The target is a tyrosine specific protein phosphatases domain-containing protein from Chloroflexota, possibly a single domain of it: MDSFPFSKETYEAEWAIDGVLARAQRPGYPVDRPPAEAVHRWVDAALTLGVQSVICLLDYEQLSHYDHIELGDNGLLAHCRARGLNVAHIPADDYKTPPLSETELAEVWDAYQRLEKPVLVHCSAGRDRAGAAVEHIRALLGGG

The starting design is a helical minibinder of 81 residues: QLESFDEVMEKIQELLRRYNAENDALRAAIRAAAGDPARLAELEREQRERQLSSPKGERKARYDGEPIYRQYRPEILRQLQ

Here is the predicted structure of the unmutated complex.
Amino acid sequence: MDSFPFSKETYEAEWAIDGVLARAQRPGYPVDRPPAEAVHRWVDAALTLGVQSVICLLDYEQLSHYDHIELGDNGLLAHCRARGLNVAHIPADDYKTPPLSETELAEVWDAYQRLEKPVLVHCSAGRDRAGAAVEHIRALLGGG
Amino acid sequence: QLESFDEVMEKIQELLRRYNAENDALRAAIRAAAGDPARLAELEREQRERQLSSPKGERKARYDGEPIYRQYRPEILRQLQ
């Protein structure tokens, strides 16, 4: 059985803080224009985990790849919203060092604070930008 | 004329530093425009355009090294002129 869009060779949706904060790769990673079924499975998996909100860190170029997939109106983010998820989009360029700037991290924290939990944070691979976001959130929640 | 890999990487790093600084300034301007919907929409369109045209080959080459530089070399050299 391997109908789940997240595989062991990628960042499956997983809890960074049990029941509160998850991280994942984007739907259908690493295929640039995955089939619509991959997006449906991704959203189904998030809903099954109980996720209420998504922080999407895809830059606009990465996000635009979903405009060519028949998901209904307006691409990936609108589809997630139609499926009942609250979505904040913080378009962060890929391939940076550090993966997120101080300004991007502040935007992530602001979004996290106002979004209904649990929150799923994702980027493309789920490793660098999403990892930095999760570590920042974790530090602020625990560093009190 | 033809520069070493290390010299090209230094130029890439400077280009990316400028690009990142401009993006950070744009993010700050977007936050400052929160009370002006027309200005906010204009700035968000600019952010989208910058990301659609971003120096992706340069970023990948800086991140992944020489094999990726060779893959994107024609594009990178155009950007560095």

The site is largely acidic. A target loop carrying Pro91, Asp93 and Tyr95 is flanked by a helical patch with Tyr60 and Glu61 and a helix with Thr103, Glu104 and Glu107. All structures and outcomes here are model predictions, and experiments might show something different. Each step makes substitutions in the binder and is compared with the reference, the best design so far.

Q: What happens when Tyr19 changes to Arg and Asn23 to Tyr, both in helix 1?

A: Predicted binding is much weaker. Both original side chains hydrogen-bond to target Asp93, and Tyr19 also rests against it. The variant has no reliable docked structure. A bulky ring may fit poorly in place of Asn23, but the two effects cannot be separated.

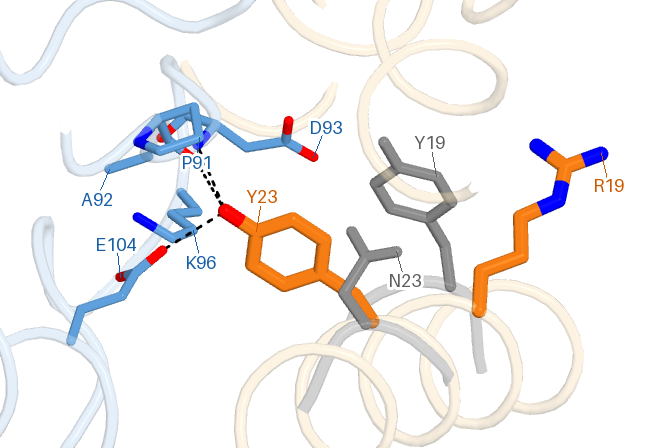
Tyr19 to Arg and Asn23 to Tyr near target Asp93, with old side chains gray, new ones orange and target residues blue. The close-ups each come from a single predicted structure, whose polar contacts are dashed; some don't hold up in repeat predictions, and the text doesn't count them.

Q: How does the design fare with Leu52 to Ala in helix 2 and Lys56 to Gly in helix 3?

A: The pair is expected to hurt badly. Leu52 lies against target Glu61 and Lys56 forms a salt bridge with it, whereas the variant cannot be placed with confidence. Shortening both probably strips away the hold on Glu61, and glycine may also loosen the helix.

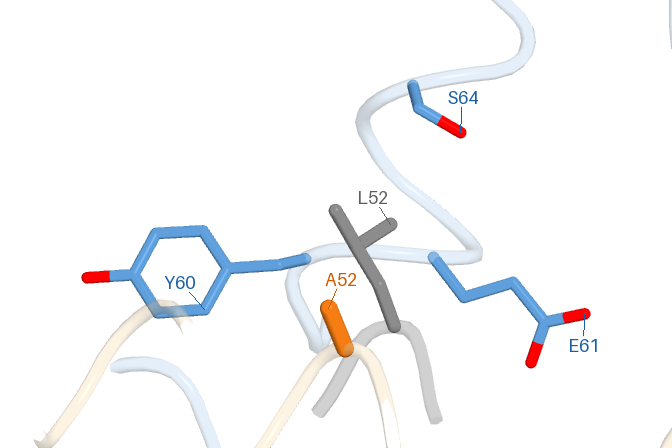
Leu52 to Ala beside target Tyr60, Glu61 and Ser64.

Q: What comes of Gln47 to His and Gln51 to Asn in helix 2?

A: Predicted affinity is lower. Gln47 sits against target Tyr60, which His47 only grazes. Gln51 hydrogen-bonds to the backbones of target Tyr60 and Pro91. The shorter Asn51 keeps the Tyr60 bond but trades Pro91 for Asp93, while binder Asn23 loses its own bond to Asp93. Glutamine's length may be needed to span the two backbone segments.

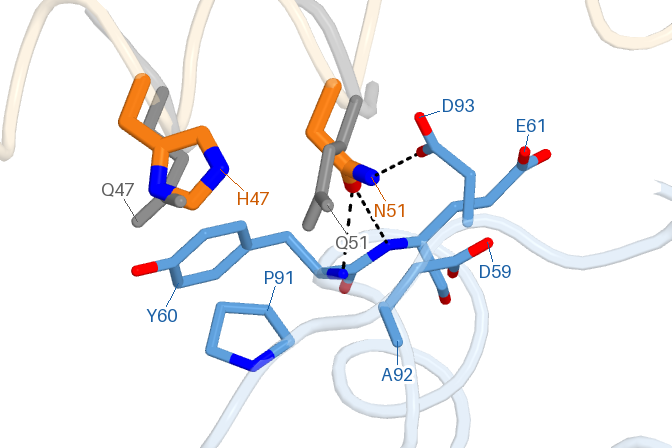
Gln47 to His and Gln51 to Asn near target Tyr60, Pro91 and Asp93.

Q: What is the effect of Arg27 to Trp in helix 1 with Arg48 to Ile in helix 2?

A: The variant is expected to be a far weaker binder, and its placement is uncertain. Arg27 forms salt bridges with target Glu104 and Glu107 and hydrogen-bonds to the Pro91 backbone, while Arg48 leans on target Tyr60. Both replacements remove positive charge facing an acidic surface, a plausible cause.

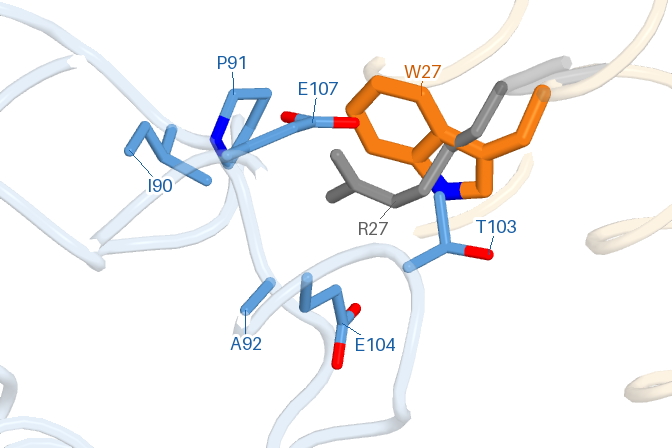
Arg27 to Trp near target Pro91, Glu104 and Glu107, with the variant overlaid on the earlier design's pose.

Q: How do Gln51 to Ala and Leu52 to Met, neighbours in helix 2, turn out?

A: Together they are predicted to be very damaging. Met52 reaches target Tyr60 as well as Glu61, but Ala51 merely touches Tyr60 and cannot make glutamine's hydrogen bonds to the target backbone. Binder Tyr19 also lets go of target Asp93. The lost polar bonds likely outweigh the added packing.

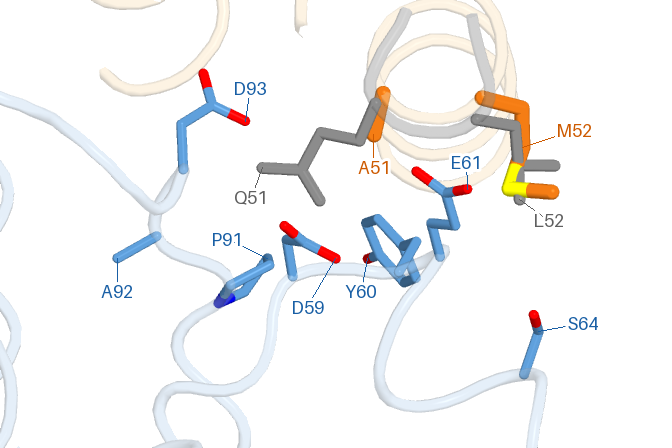
Gln51 to Ala and Leu52 to Met near target Tyr60, Glu61 and Pro91.

Q: What follows from Tyr19 to Ser in helix 1 and Tyr63 to Trp in helix 3?

A: Predicted binding is weaker. Ser19 hardly reaches target Asp93. Tyr63 lies on target Tyr95 and hydrogen-bonds to Asp128, but Trp63, with no hydroxyl, only brushes Tyr95 and Thr97. Other contacts shift too: binder Arg50 gains a salt bridge with Asp93, while Arg27 loses its links to target Pro91 and Glu104.

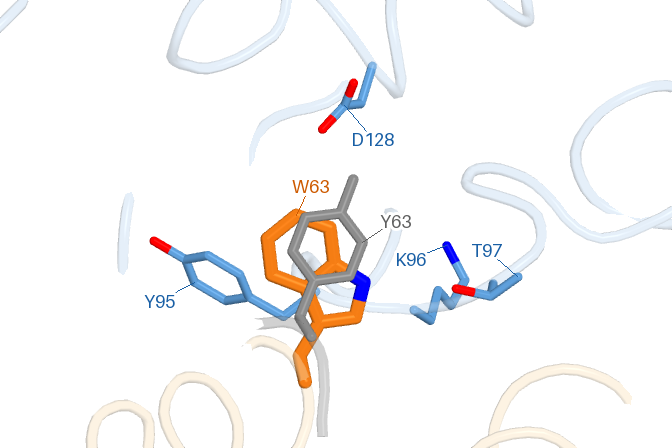
Tyr63 to Trp near target Tyr95, Thr97 and Asp128.

Q: What about Tyr19 to Phe and Arg27 to Lys in helix 1?

A: These substitutions are expected to hurt. Phe19 lacks the hydroxyl that bonds to target Asp93. Lys27 still engages target Pro91 and Glu104 but gives up Thr103 and Glu107. Arginine's broad, charged tip seems better able to serve both glutamates, although Phe19 may share the blame.

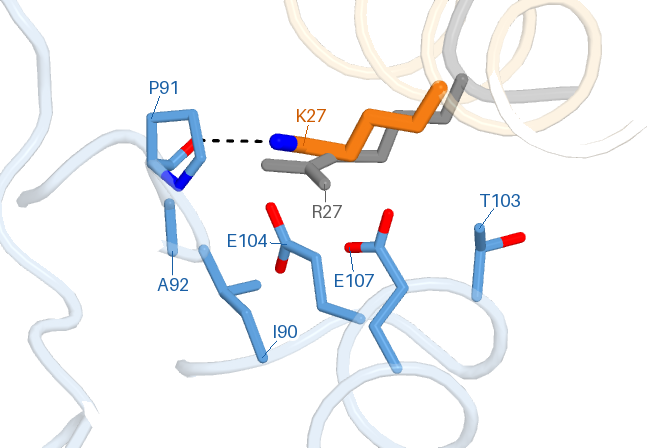
Arg27 to Lys near target Pro91, Thr103, Glu104 and Glu107.

Q: What is the result of Ala28 to Leu in helix 1 and Leu52 to Phe in helix 2?

A: Predicted affinity is higher, and this variant becomes the reference. Ala28 has no lasting contact, whereas Leu28 meets target Thr103. Phe52 extends leucine's contact with target Glu61 to Tyr60 and Ser64, and binder Lys56 now also packs against Glu61. Both larger side chains probably bury more surface without displacing the polar anchors.

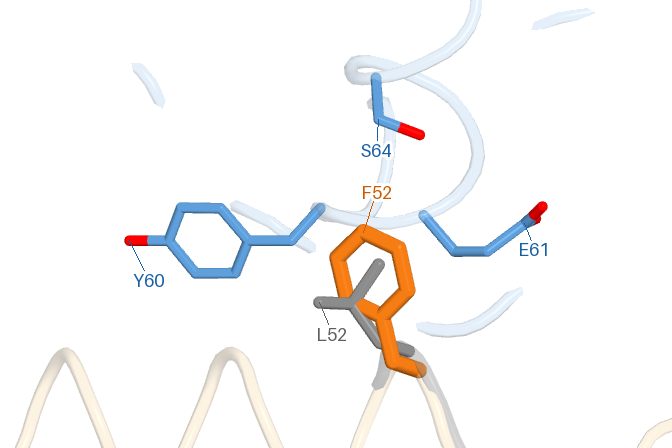
Leu52 to Phe beside target Tyr60, Glu61 and Ser64.

Q: With Leu28 and Phe52 in place, what do Arg27 to Ala and Gln51 to Lys do?

A: Predicted binding is far weaker, and no trustworthy complex emerges. Both original residues hydrogen-bond to the backbone of target Pro91. Alanine can replace neither that bond nor Arg27's salt bridges, and lysine, unlike glutamine, cannot accept a hydrogen bond.

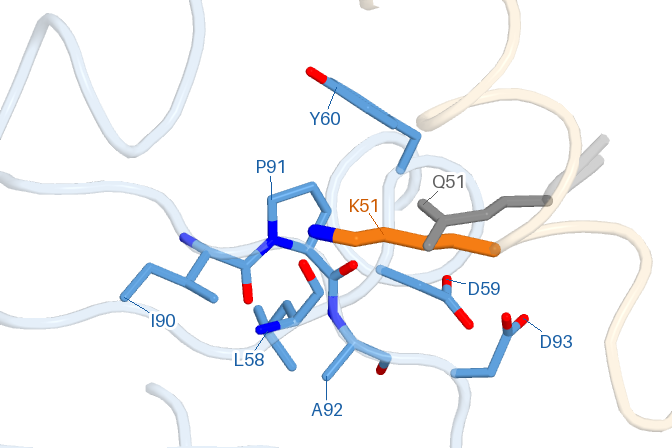
Gln51 to Lys near target Tyr60 and Pro91, with the variant overlaid on the earlier design's pose.

Q: How does the binder respond to Phe52 to Asn and Lys56 to His?

A: It is expected to be a weaker binder. The small, polar Asn52 only skims target Tyr60 and Glu61, where phenylalanine sits firmly. His56 gives up the Glu61 salt bridge and lies against target Asp93 and Lys96 instead. Binder Tyr63 also loses target Tyr95 and Asp128, suggesting that helix 3 shifts.

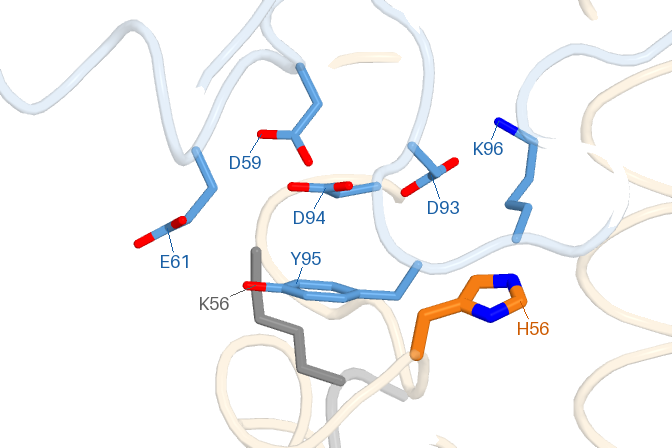
Lys56 to His near target Glu61, Asp93 and Lys96.

Q: What if Phe52 to Asn is paired with Arg27 to Tyr?

A: Predicted affinity is much lower, with no dependable binding pose. Tyrosine cannot form Arg27's salt bridges to target Glu104 and Glu107, and asparagine lacks the ring that covers target Tyr60. The larger drop than with Asn52 and His56 suggests that Arg27 is especially hard to replace.

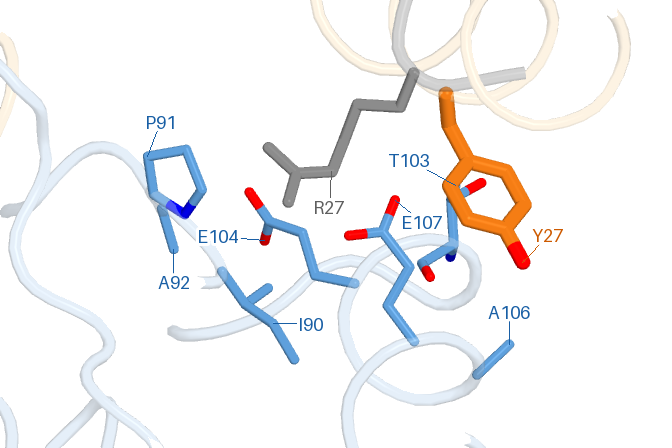
Arg27 to Tyr near target Glu104 and Glu107, with the variant overlaid on the earlier design's pose.

Q: Where do Asp24 to Ser in helix 1 and Arg59 to His in helix 3 lead?

A: They are predicted to be severely damaging, leaving the complex poorly defined. Asp24 hydrogen-bonds to target Ser101. Arg59 forms a salt bridge with target Asp93, bonds to the Asp94 backbone and touches Tyr95. Both replacements are shorter and histidine is mostly neutral, so they may fail to hold these loop residues.

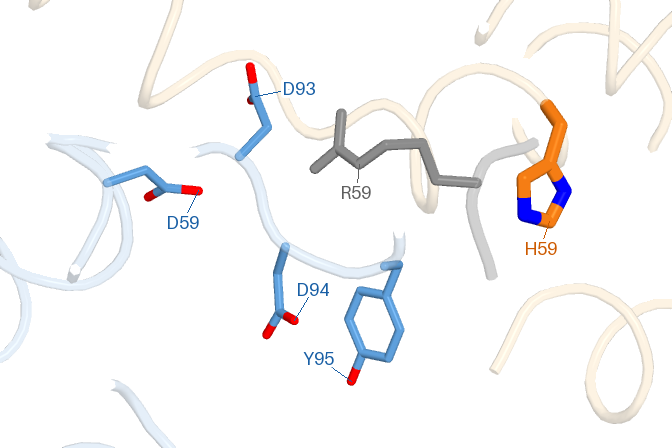
Arg59 to His near target Asp93, Asp94 and Tyr95, with the variant overlaid on the earlier design's pose.

Q: What happens with Leu28 to Tyr and Arg31 to Glu in helix 1?

A: This step is expected to hurt greatly, and the binder finds no convincing position. In the reference, Leu28 rests on target Thr103 and Arg31 forms a salt bridge with target Asp110. Glutamate would turn that attraction into repulsion, and tyrosine may fit less well against Thr103.

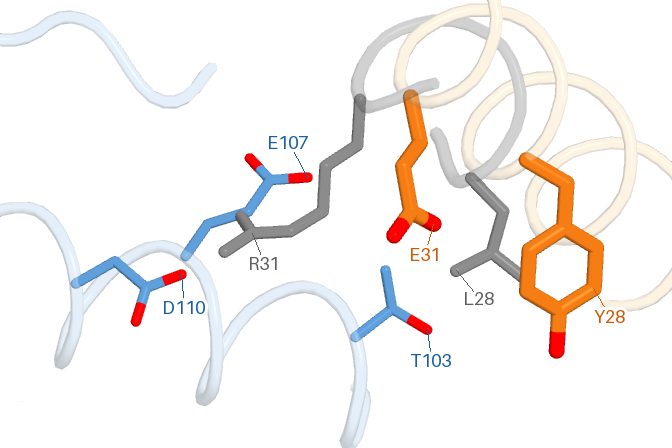
Leu28 to Tyr and Arg31 to Glu near target Thr103, Glu107 and Asp110, with the variant overlaid on the earlier design's pose.

Q: How do Leu28 to Trp and Arg59 to Tyr compare with the reference?

A: Predicted binding is weaker. Despite its size, Trp28 makes only glancing contact with target Thr103. Tyr59 loses arginine's salt bridge to target Asp93 and finds no steady partner, and binder Tyr63 comes away from target Tyr95 and Asp128. New contacts elsewhere, such as binder Asn20 against target Lys96, apparently do not compensate.

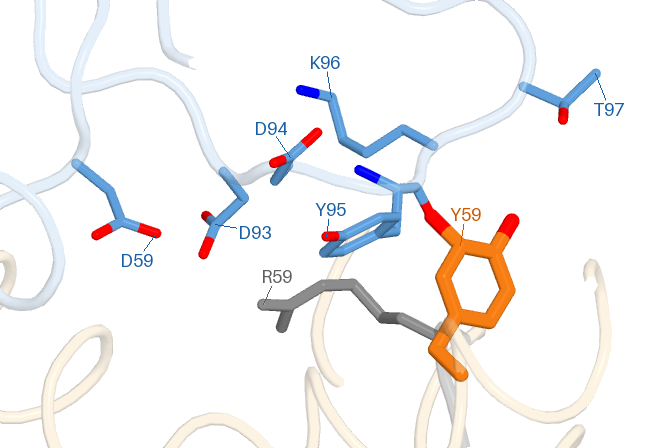
Arg59 to Tyr near target Asp93, Asp94 and Tyr95.

Q: What do Gln47 to Trp in helix 2 and Lys60 to Ile in helix 3 bring?

A: The design is expected to be a much weaker binder, with no credible docking. Gln47 lies along target Tyr60, and binder Lys60 along target Tyr95. A rigid indole and a branched isoleucine may follow those rings less well than flexible side chains do, but the contacts do not establish the cause.

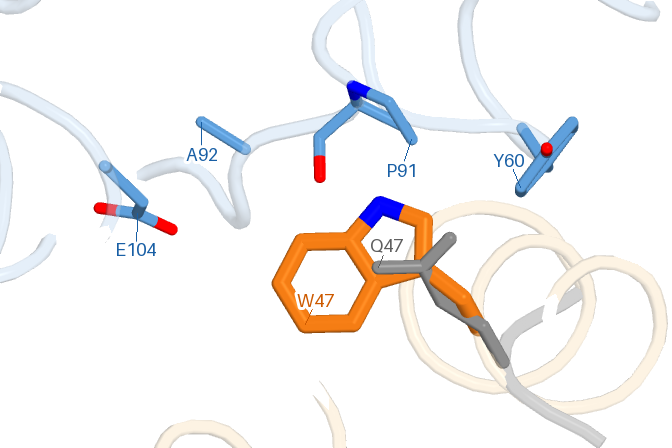
Gln47 to Trp near target Tyr60 and Pro91, with the variant overlaid on the earlier design's pose.

Q: What is the outcome of Tyr19 to Glu in helix 1 and Asp64 to Tyr in helix 3?

A: The pair is predicted to be advantageous and is carried into the reference. Glu19 gives up tyrosine's contact with target Asp93, while binder Tyr64 packs against target Tyr95, which Asp64 does not steadily touch. The new aromatic contact is the likelier source of the gain. Tyr19 proves dispensable here, so its earlier replacements may have suffered mainly from the substitutions accompanying them.

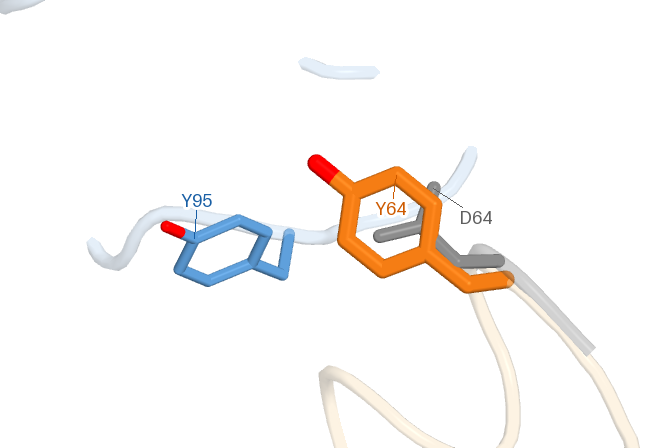
Asp64 to Tyr beside target Tyr95.

Q: In this reference, what do Gln51 to Lys and Arg59 to His do?

A: Predicted affinity falls sharply, and the binder cannot be reliably positioned. The step removes the amide that bonds to the backbones of target Tyr60 and Pro91, along with the arginine that pairs with target Asp93. Each substitution also appears in an earlier steep drop, though neither is tested alone.

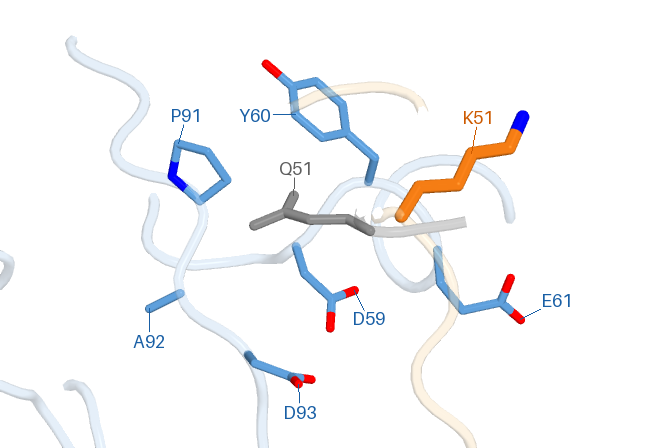
Gln51 to Lys near target Tyr60, Pro91 and Asp93.

Q: What about Gly57 to His in helix 3 and Ile68 to Tyr in helix 4?

A: This combination is expected to help, and both substitutions join the reference. Neither position has a steady target contact before or after, so the contacts do not explain the gain. Replacing a helical glycine might stabilize the binder's fold, but that is conjecture.

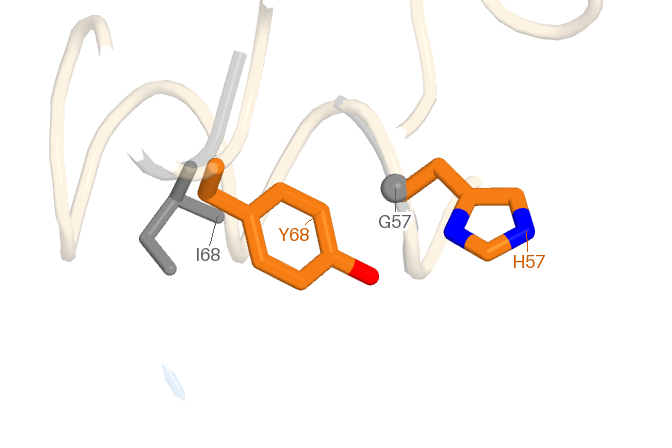
Gly57 to His and Ile68 to Tyr, with no target residue near enough to be drawn.

Q: How does the design fare with Glu44 to Pro and Gln47 to Arg in helix 2?

A: Predicted binding is much weaker. Glu44 grazes target Tyr60 and Gln47 rests on it, but neither replacement keeps a steady contact. Binder Gln51 also stops packing against target Pro91. Proline lacks the backbone NH that a helix uses, so it may distort helix 2.

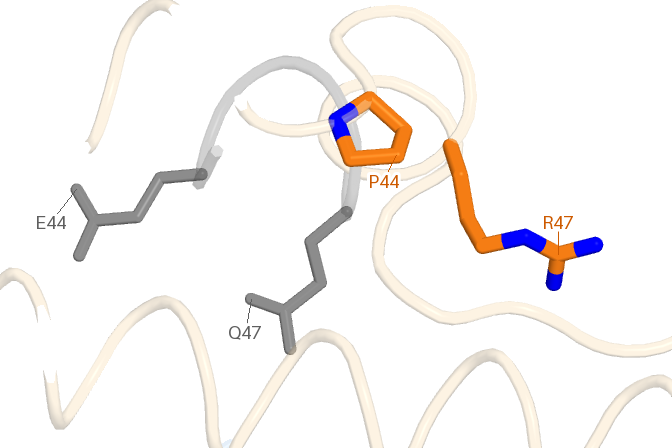
Glu44 to Pro and Gln47 to Arg, with the old binder overlaid on the new pose and no target residue near enough to be drawn.

The best design overall carries Tyr19 to Glu, Ala28 to Leu, Leu52 to Phe, Gly57 to His, Asp64 to Tyr and Ile68 to Tyr. It has a confidently modelled interface and is expected to be a far stronger binder than the starting design.

Its sequence is: QLESFDEVMEKIQELLRRENAENDALRLAIRAAAGDPARLAELEREQRERQFSSPKHERKARYYGEPYYRQYRPEILRQLQ

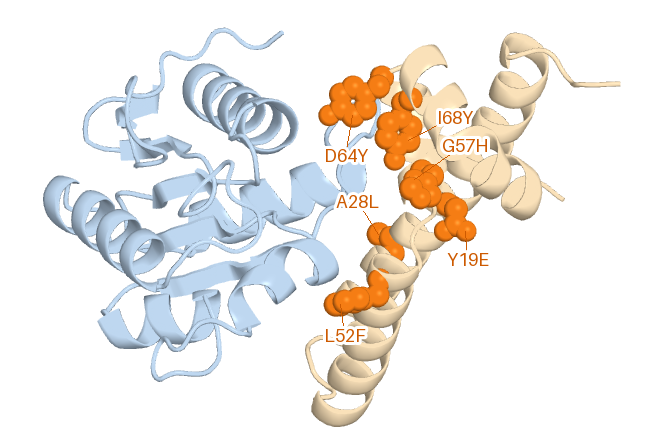
The final complex, with the target pale blue, the binder pale orange and side chains that differ from the start as orange spheres.

For this target, the predictions favor long, positively charged side chains facing the acidic residues: binder Arg27 at target Glu104 and Glu107, Arg31 at Asp110, Lys56 at Asp59 and Glu61, and Arg59 at Asp93. They also favor well-placed hydrogen bonds, from binder Gln51 to the target's Tyr60 and Pro91 backbones, Asn23 to Asp93, Asp24 to Ser101 and Tyr63 to Asp128.

Around these anchors, the favored designs cover the target's tyrosines. Binder Phe52, Gln47 and Arg48 lie against target Tyr60, and binder Lys60, Tyr63 and Tyr64 against target Tyr95, while the mid-sized Leu28 suits target Thr103. Binder position 19 need not touch the target.

The predictions argue against removing or reversing the positive charges, shortening or charging Gln51, putting large rings at binder positions 27, 28 or 47, and placing proline in helix 2. Because the substitutions come in pairs, each single-position preference remains an inference.